Interviewer: A phenylalanine sits near two acidic side chains at this site on a bacterial phosphoesterase. We start from an 82-residue minibinder.

Target: MNSRATIIGLISDTHGLVRPEVFAALQGVSQIFHAGDVGPADVLTELAAIAPIRAVYGNTDAPGRADLVECIEDVIDGVRIVVTHGHELGSPTPPKLVGAFPKADVIVYGHTHQQLVTKAARRIVVNPGAAGPRRFKLQPCVAKLYIWQGQADVELIPLGVAVEE

Starting binder: NDEKELERLKDKLKKIYKWFKKSGDGKHYERVTKKLIKLAARVLAEGDKKAIRRLVELLKAFVKFLRVNFGITDEDLDHHHQ

Predicted starting complex, target first:
Amino acid sequence: MNSRATIIGLISDTHGLVRPEVFAALQGVSQIFHAGDVGPADVLTELAAIAPIRAVYGNTDAPGRADLVECIEDVIDGVRIVVTHGHELGSPTPPKLVGAFPKADVIVYGHTHQQLVTKAARRIVVNPGAAGPRRFKLQPCVAKLYIWQGQADVELIPLGVAVEE
Amino acid sequence: NDEKELERLKDKLKKIYKWFKKSGDGKHYERVTKKLIKLAARVLAEGDKKAIRRLVELLKAFVKFLRVNFGITDEDLDHHHQ
Repeated sequence: MNSRATIIGLISDTHGLVRPEVFAALQGVSQIFHAGDVGPADVLTELAAIAPIRAVYGNTDAPGRADLVECIEDVIDGVRIVVTHGHELGSPTPPKLVGAFPKADVIVYGHTHQQLVTKAARRIVVNPGAAGPRRFKLQPCVAKLYIWQGQADVELIPLGVAVEE
Repeated sequence: NDEKELERLKDKLKKIYKWFKKSGDGKHYERVTKKLIKLAARVLAEGDKKAIRRLVELLKAFVKFLRVNFGITDEDLDHHHQ
């Protein structure tokens, strides 16, 4: 692990649940981006115990909440980052997200609950997966985004017991 | 037993909160500690055993993190001579 990297926690689709494993999984991050479908404000309070947090609306979050924004756009150590839930694109896919945010170096999204990392040239599109209640076949997941001198990489971090098959 | 542990952790967070207020260091974690004390009190009053157990695990991790990262000792937390 590069000790000079900026490390950002990525989490999505908590739907009201913060699993205790998240605390260990996101150790060392300087801040957390939440990609939407948060649930009650208590979720953000609990995640703030790890690091400062910013969160976007998902389709299940009530409108008018002061603790959520429509989209996060930031530049960290020369890396342009966008965080969006993606529900306004219908069924968000990496091509749709790249089309919507053509200048972003890293696009973080949620909504589909499916962890996914695609890397093309200098662009990363990442869904950290859903960290909330376990769906039938999906393992809960979070991610870390590592940023170093204009470069970025992503590590997906499954929560709980991995399914061998 | 989880109810008693959550009460103990809430009391420990109150001592940590006082430490943050006196030190002037760690404003983010000072605010979060205050909010987590209130959350623990609400969860205790509601009595949901699953919620209590989950919050116990989270608060244990948080207290450990704070003590390591801010160097908070048992002596610091037992300073109640006034």

How do they meet?

Designer: Binder helix 3 surrounds that phenylalanine, F23, with A61, F62 and F65, while helix 2 runs along the target from D42 to P52. All structures and binding effects here are computed, not measured.

Interviewer: Rank L58F against the starting design, our first reference: which binds more strongly?

Designer: The reference, by a wide predicted margin. In helix 3, binder L58 rests against target E46. Phenylalanine also reaches target V18, F23 and A49, so lost contacts don't explain the drop. The rigid ring may fit awkwardly.

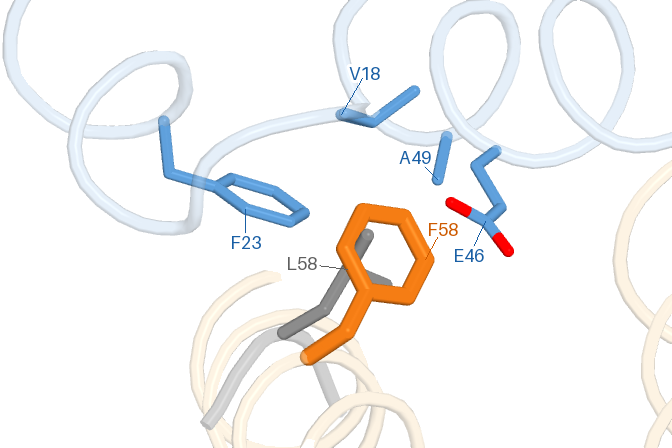
L58F, with the old side chain gray, the new one orange, and target V18, F23, E46 and A49 blue. In every panel, a dashed line is a polar contact in that particular model; the description keeps to bonds found in a majority of the models.

Interviewer: Good or bad for binding: Y29F?

Designer: Bad, the prediction says. Binder Y29, in helix 2, hydrogen-bonds to the backbone of target I50. Phenylalanine lacks the hydroxyl and only grazes target A48, A49 and I50, suggesting that the bond matters.

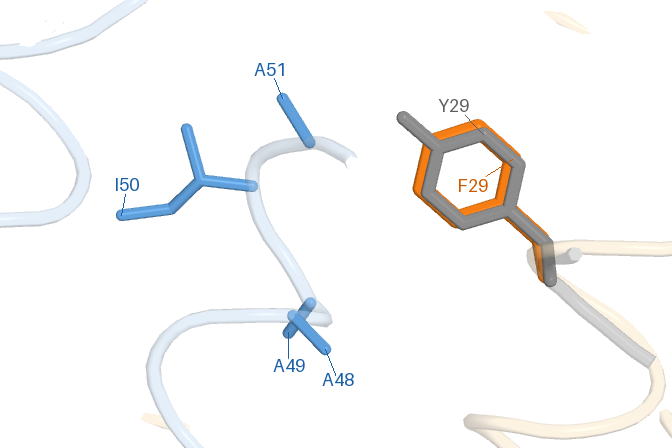
Y29F beside target A48, A49, I50 and A51.

Interviewer: How's binding affected by Y29W?

Designer: Very negatively, as modelled. Tryptophan lies against target A49 and I50, but the backbone bond is again missing. A bigger ring seems no substitute for tyrosine's hydroxyl.

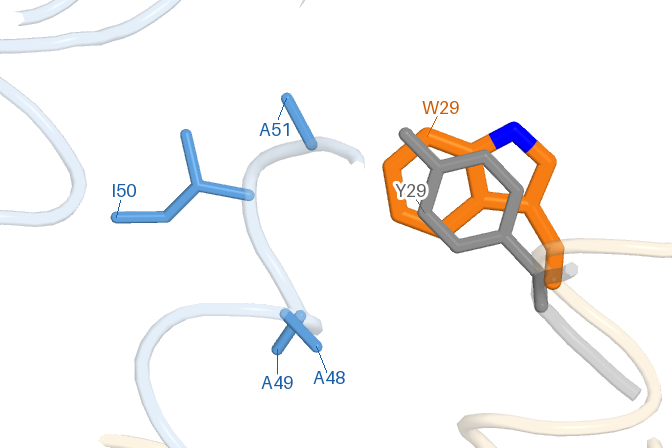
Y29W beside target A48, A49, I50 and A51.

Interviewer: How does R42Q change affinity for the target?

Designer: It's predicted to lower it sharply. Binder R42, in helix 2, forms a salt bridge with target D42. Glutamine, shorter and neutral, hardly reaches that aspartate, and losing the charge pair is the likely cost.

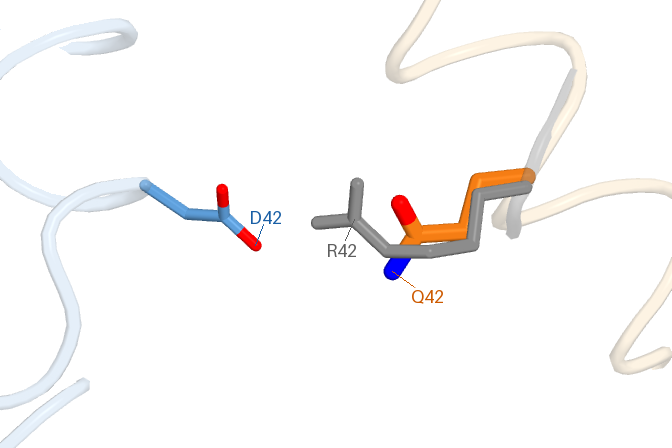
R42Q with target D42.

Interviewer: Which binds more strongly, R42H or the reference?

Designer: The reference is predicted to be far stronger. Histidine, short and mostly uncharged, gives up the bridge to target D42 and finds no lasting contact in its place.

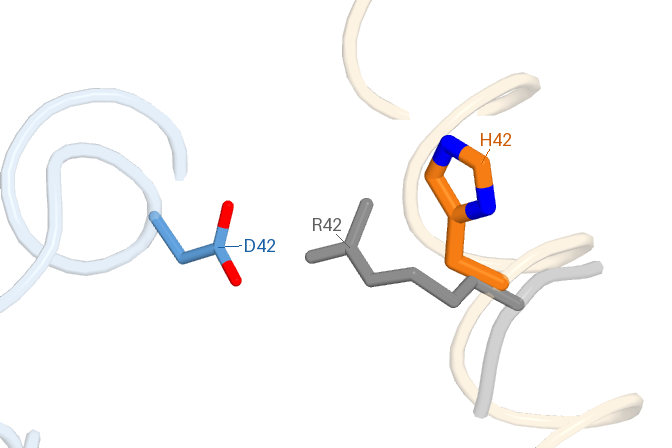
R42H with target D42.

Interviewer: Is V32A+R42K+R53K good or bad for binding?

Designer: Very bad in the prediction, and the binder sits differently. Its helix 2 residue 32 leaves target A48 and A49 for F23, and K42 fails to keep the bridge to target D42. Binder residue 53, in helix 3, has no stable contact before or after. No single change can take the blame.

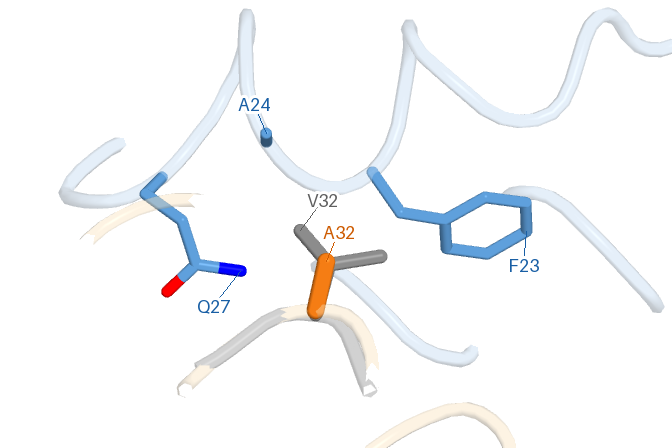
V32A, with the old binder laid onto the new pose, near target F23, A24 and Q27.

Interviewer: How's binding affected by L58Y?

Designer: Positively, by prediction, and this becomes the reference. Where leucine meets only target E46, tyrosine also covers V18, P20 and F23, and hydrogen-bonds to the E46 backbone. Binder L36 gains contact with E46 too. Since phenylalanine fares so poorly here, the hydroxyl's bond may pay for accommodating a ring.

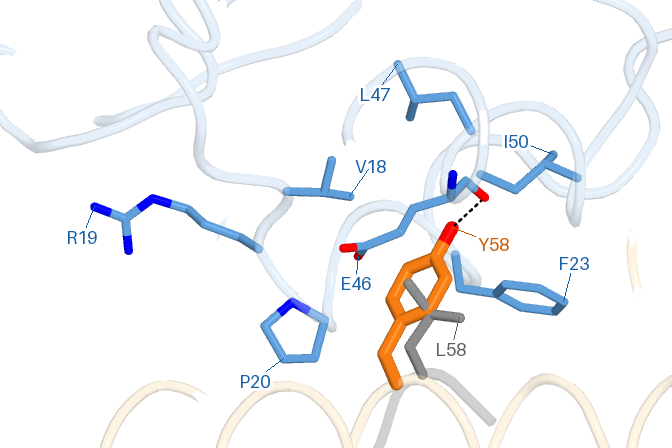
L58Y among target V18, P20, F23 and E46.

Interviewer: What does R42K alone do to affinity?

Designer: It's expected to raise it, so K42 joins Y58 in the reference. Lysine bridges to target D42 just as arginine does, which leaves the gain unexplained. The same change appears in the unsuccessful triple, so a poor combination needn't condemn each member.

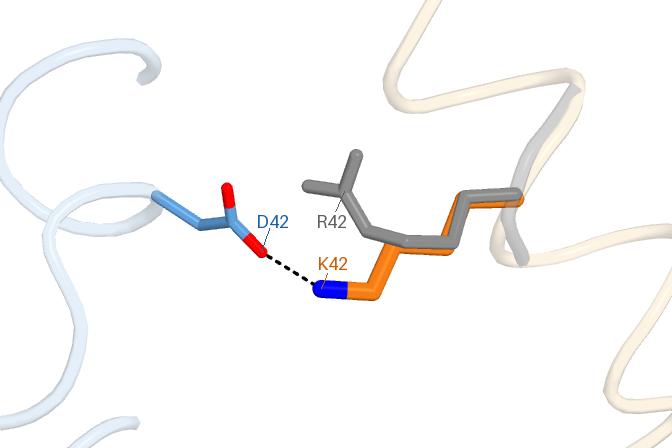
R42K with target D42.

Interviewer: Rank R54K+Y58K+A61K against the reference.

Designer: The reference binds far more strongly, by prediction. In it, binder R54 hydrogen-bonds to the target's V18 backbone, touches P20 and pairs with E46, while binder Y58 and A61 lie against target F23. The variant can't be placed reliably, so its contacts are unknown. Lysines plausibly suit this largely nonpolar patch badly.

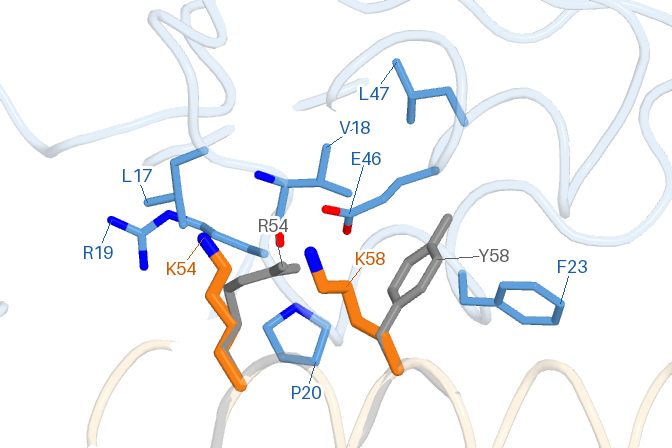
Y58K and R54K, laid onto the earlier design's pose, near target V18, P20, F23 and E46.

Interviewer: Good or bad for binding: K35M+L55V+E57K?

Designer: Very bad, as computed. In the reference, binder K35 in helix 2 leans on target T45; in helix 3, L55 brushes target E46 and E57 meets target P20. No dependable arrangement emerges for the variant, so its contacts can't tell us which change hurts.

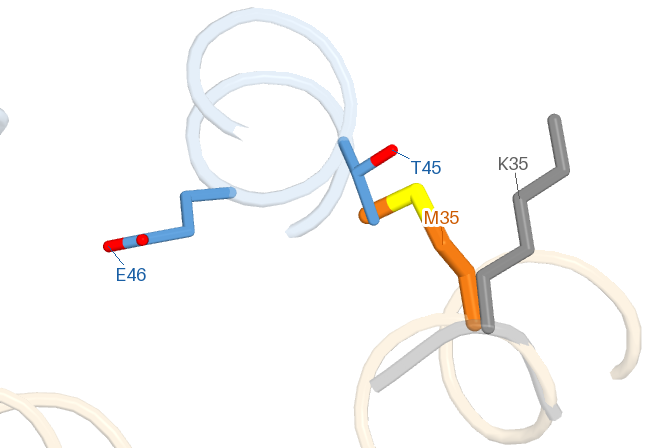
K35M, laid onto the earlier design's pose, near target T45 and E46.

Interviewer: How's binding affected by V32A+A51R+Y58I?

Designer: Positively, in the model, and all three carry forward. Binder position 51, in helix 3, goes from no regular contact to salt bridges with target D42 and E46. I58 loses tyrosine's hydrogen bond but still covers target V18, P20, F23 and E46, with no ring to accommodate. The smaller A32 only skims target A48 and A49.

Elsewhere, binder H28, Y29 and A61 gain packing against target A51, I50 and P20, respectively. Binder K35 lets go of target T45, and binder R54 of target V18 and P20. The new charge pairing is a plausible source of the gain, but this design doesn't isolate it.

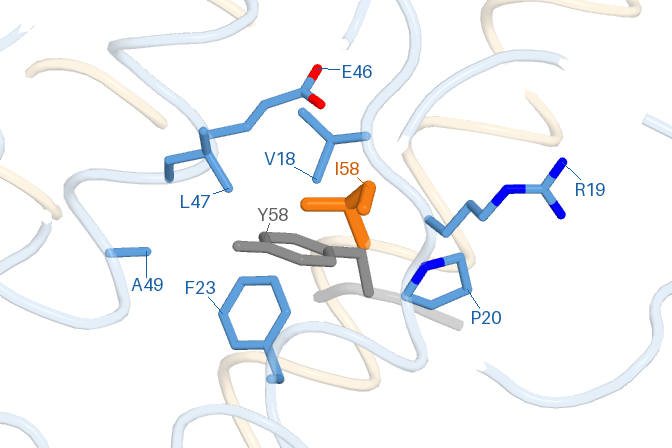
Y58I among target V18, P20, F23 and E46.

Interviewer: How does L55Q+E57P+I58Q change affinity?

Designer: Predicted affinity falls steeply, and the binder's placement becomes uncertain. In the reference, binder L55 grazes target E46, E57 touches target P20, and I58 covers the patch around target F23. Glutamines make greasy positions polar, and proline can disrupt helix 3; either or both could be responsible.

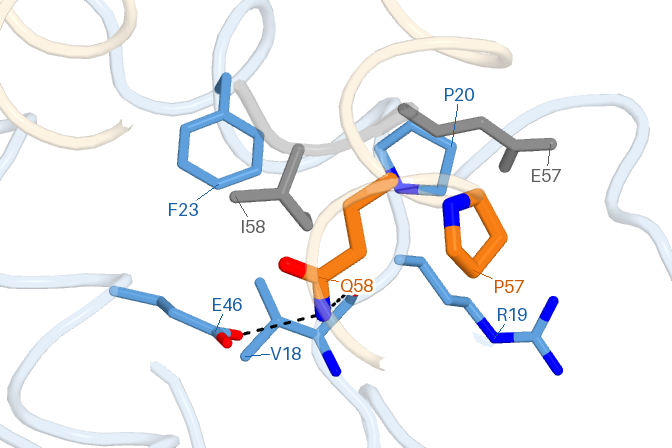
I58Q and E57P near target V18, P20, F23 and E46.

Interviewer: R51M or the reference: which binds more strongly?

Designer: The reference, and the computed gap is large. Methionine is long but uncharged, so it cannot replace binder R51's bridges to target D42 and E46, and the variant has no trustworthy placement. This single change supports a role for positive charge there.

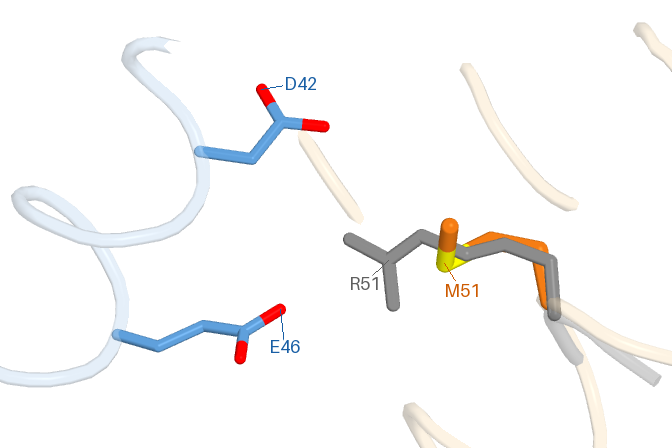
R51M, laid onto the earlier design's pose, with target D42 and E46.

Interviewer: Is L36E good or bad for binding?

Designer: Very bad, by prediction. Binder L36, in helix 2, makes only light contact with target T45, E46 and A49. With glutamate, the binder docks differently and E36 meets target P20. Repulsion from target E46 could explain it: even a lightly touching position may be sensitive to charge.

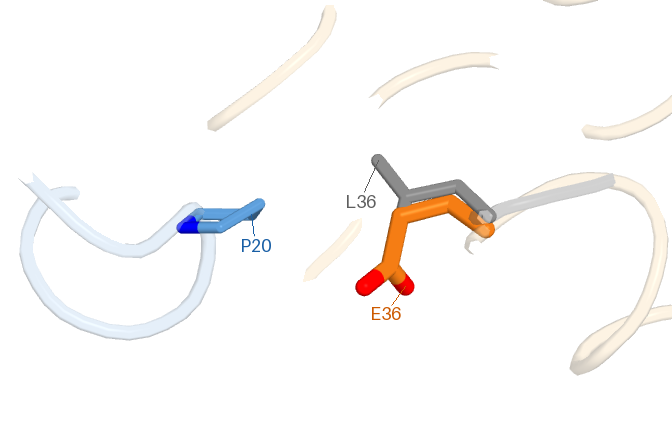
L36E, with the old binder laid onto the new pose, beside target P20.

Interviewer: How's binding affected by N69S?

Designer: Very negatively, the model suggests. Binder N69, in helix 3, hydrogen-bonds to target Q27. Serine may be too short to reach, though the variant's position is too uncertain to confirm that.

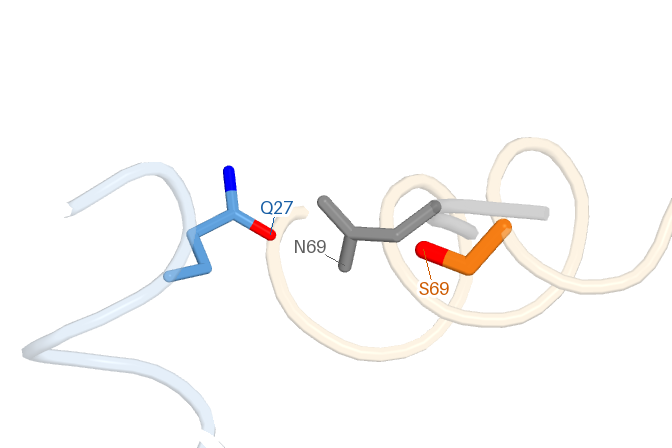
N69S with target Q27.

Interviewer: Which design comes out best overall?

Designer: The one carrying V32A+R42K+A51R+L58I relative to the start. It's predicted to bind far better than the starting design, with a confidently modelled interface.

Its sequence: NDEKELERLKDKLKKIYKWFKKSGDGKHYERATKKLIKLAAKVLAEGDKKRIRRLVEILKAFVKFLRVNFGITDEDLDHHHQ

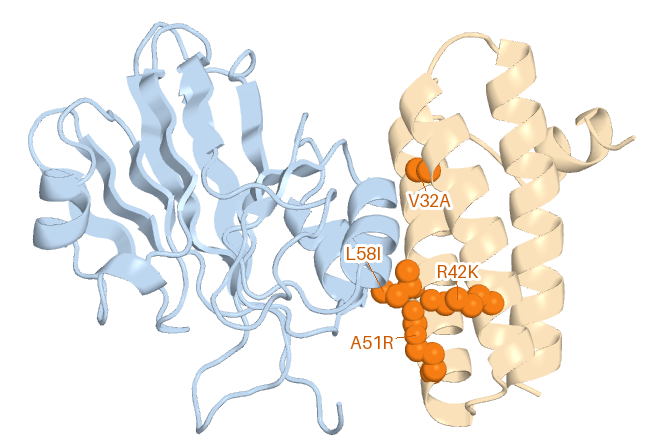
The final complex, with the target pale blue, the binder pale orange, and side chains that differ from the start as orange spheres.

Interviewer: So what does this target want from a binder?

Designer: The predictions favor positive charge facing target D42 and E46, with lysine at binder position 42 and arginine at 51, while binder L39 rests against the same acids. They favor nonpolar cover around target F23 from binder I58, A61, F62 and F65, though the two phenylalanines are never varied and I58 arrives with other changes. Tyrosine also serves at 58.

They also favor keeping the hydrogen bonds from binder Y29 to the target's I50 backbone and from binder N69 to target Q27. Binder H28, untested, bonds to the target's A48 backbone.

They disfavor neutral replacements at binder positions 42 and 51, glutamate at 36, phenylalanine at 58, serine at 69, and rings without the hydroxyl at 29. More tentatively, since the evidence comes from combined changes, they argue against lysine or glutamine facing target F23, and against proline within helix 3.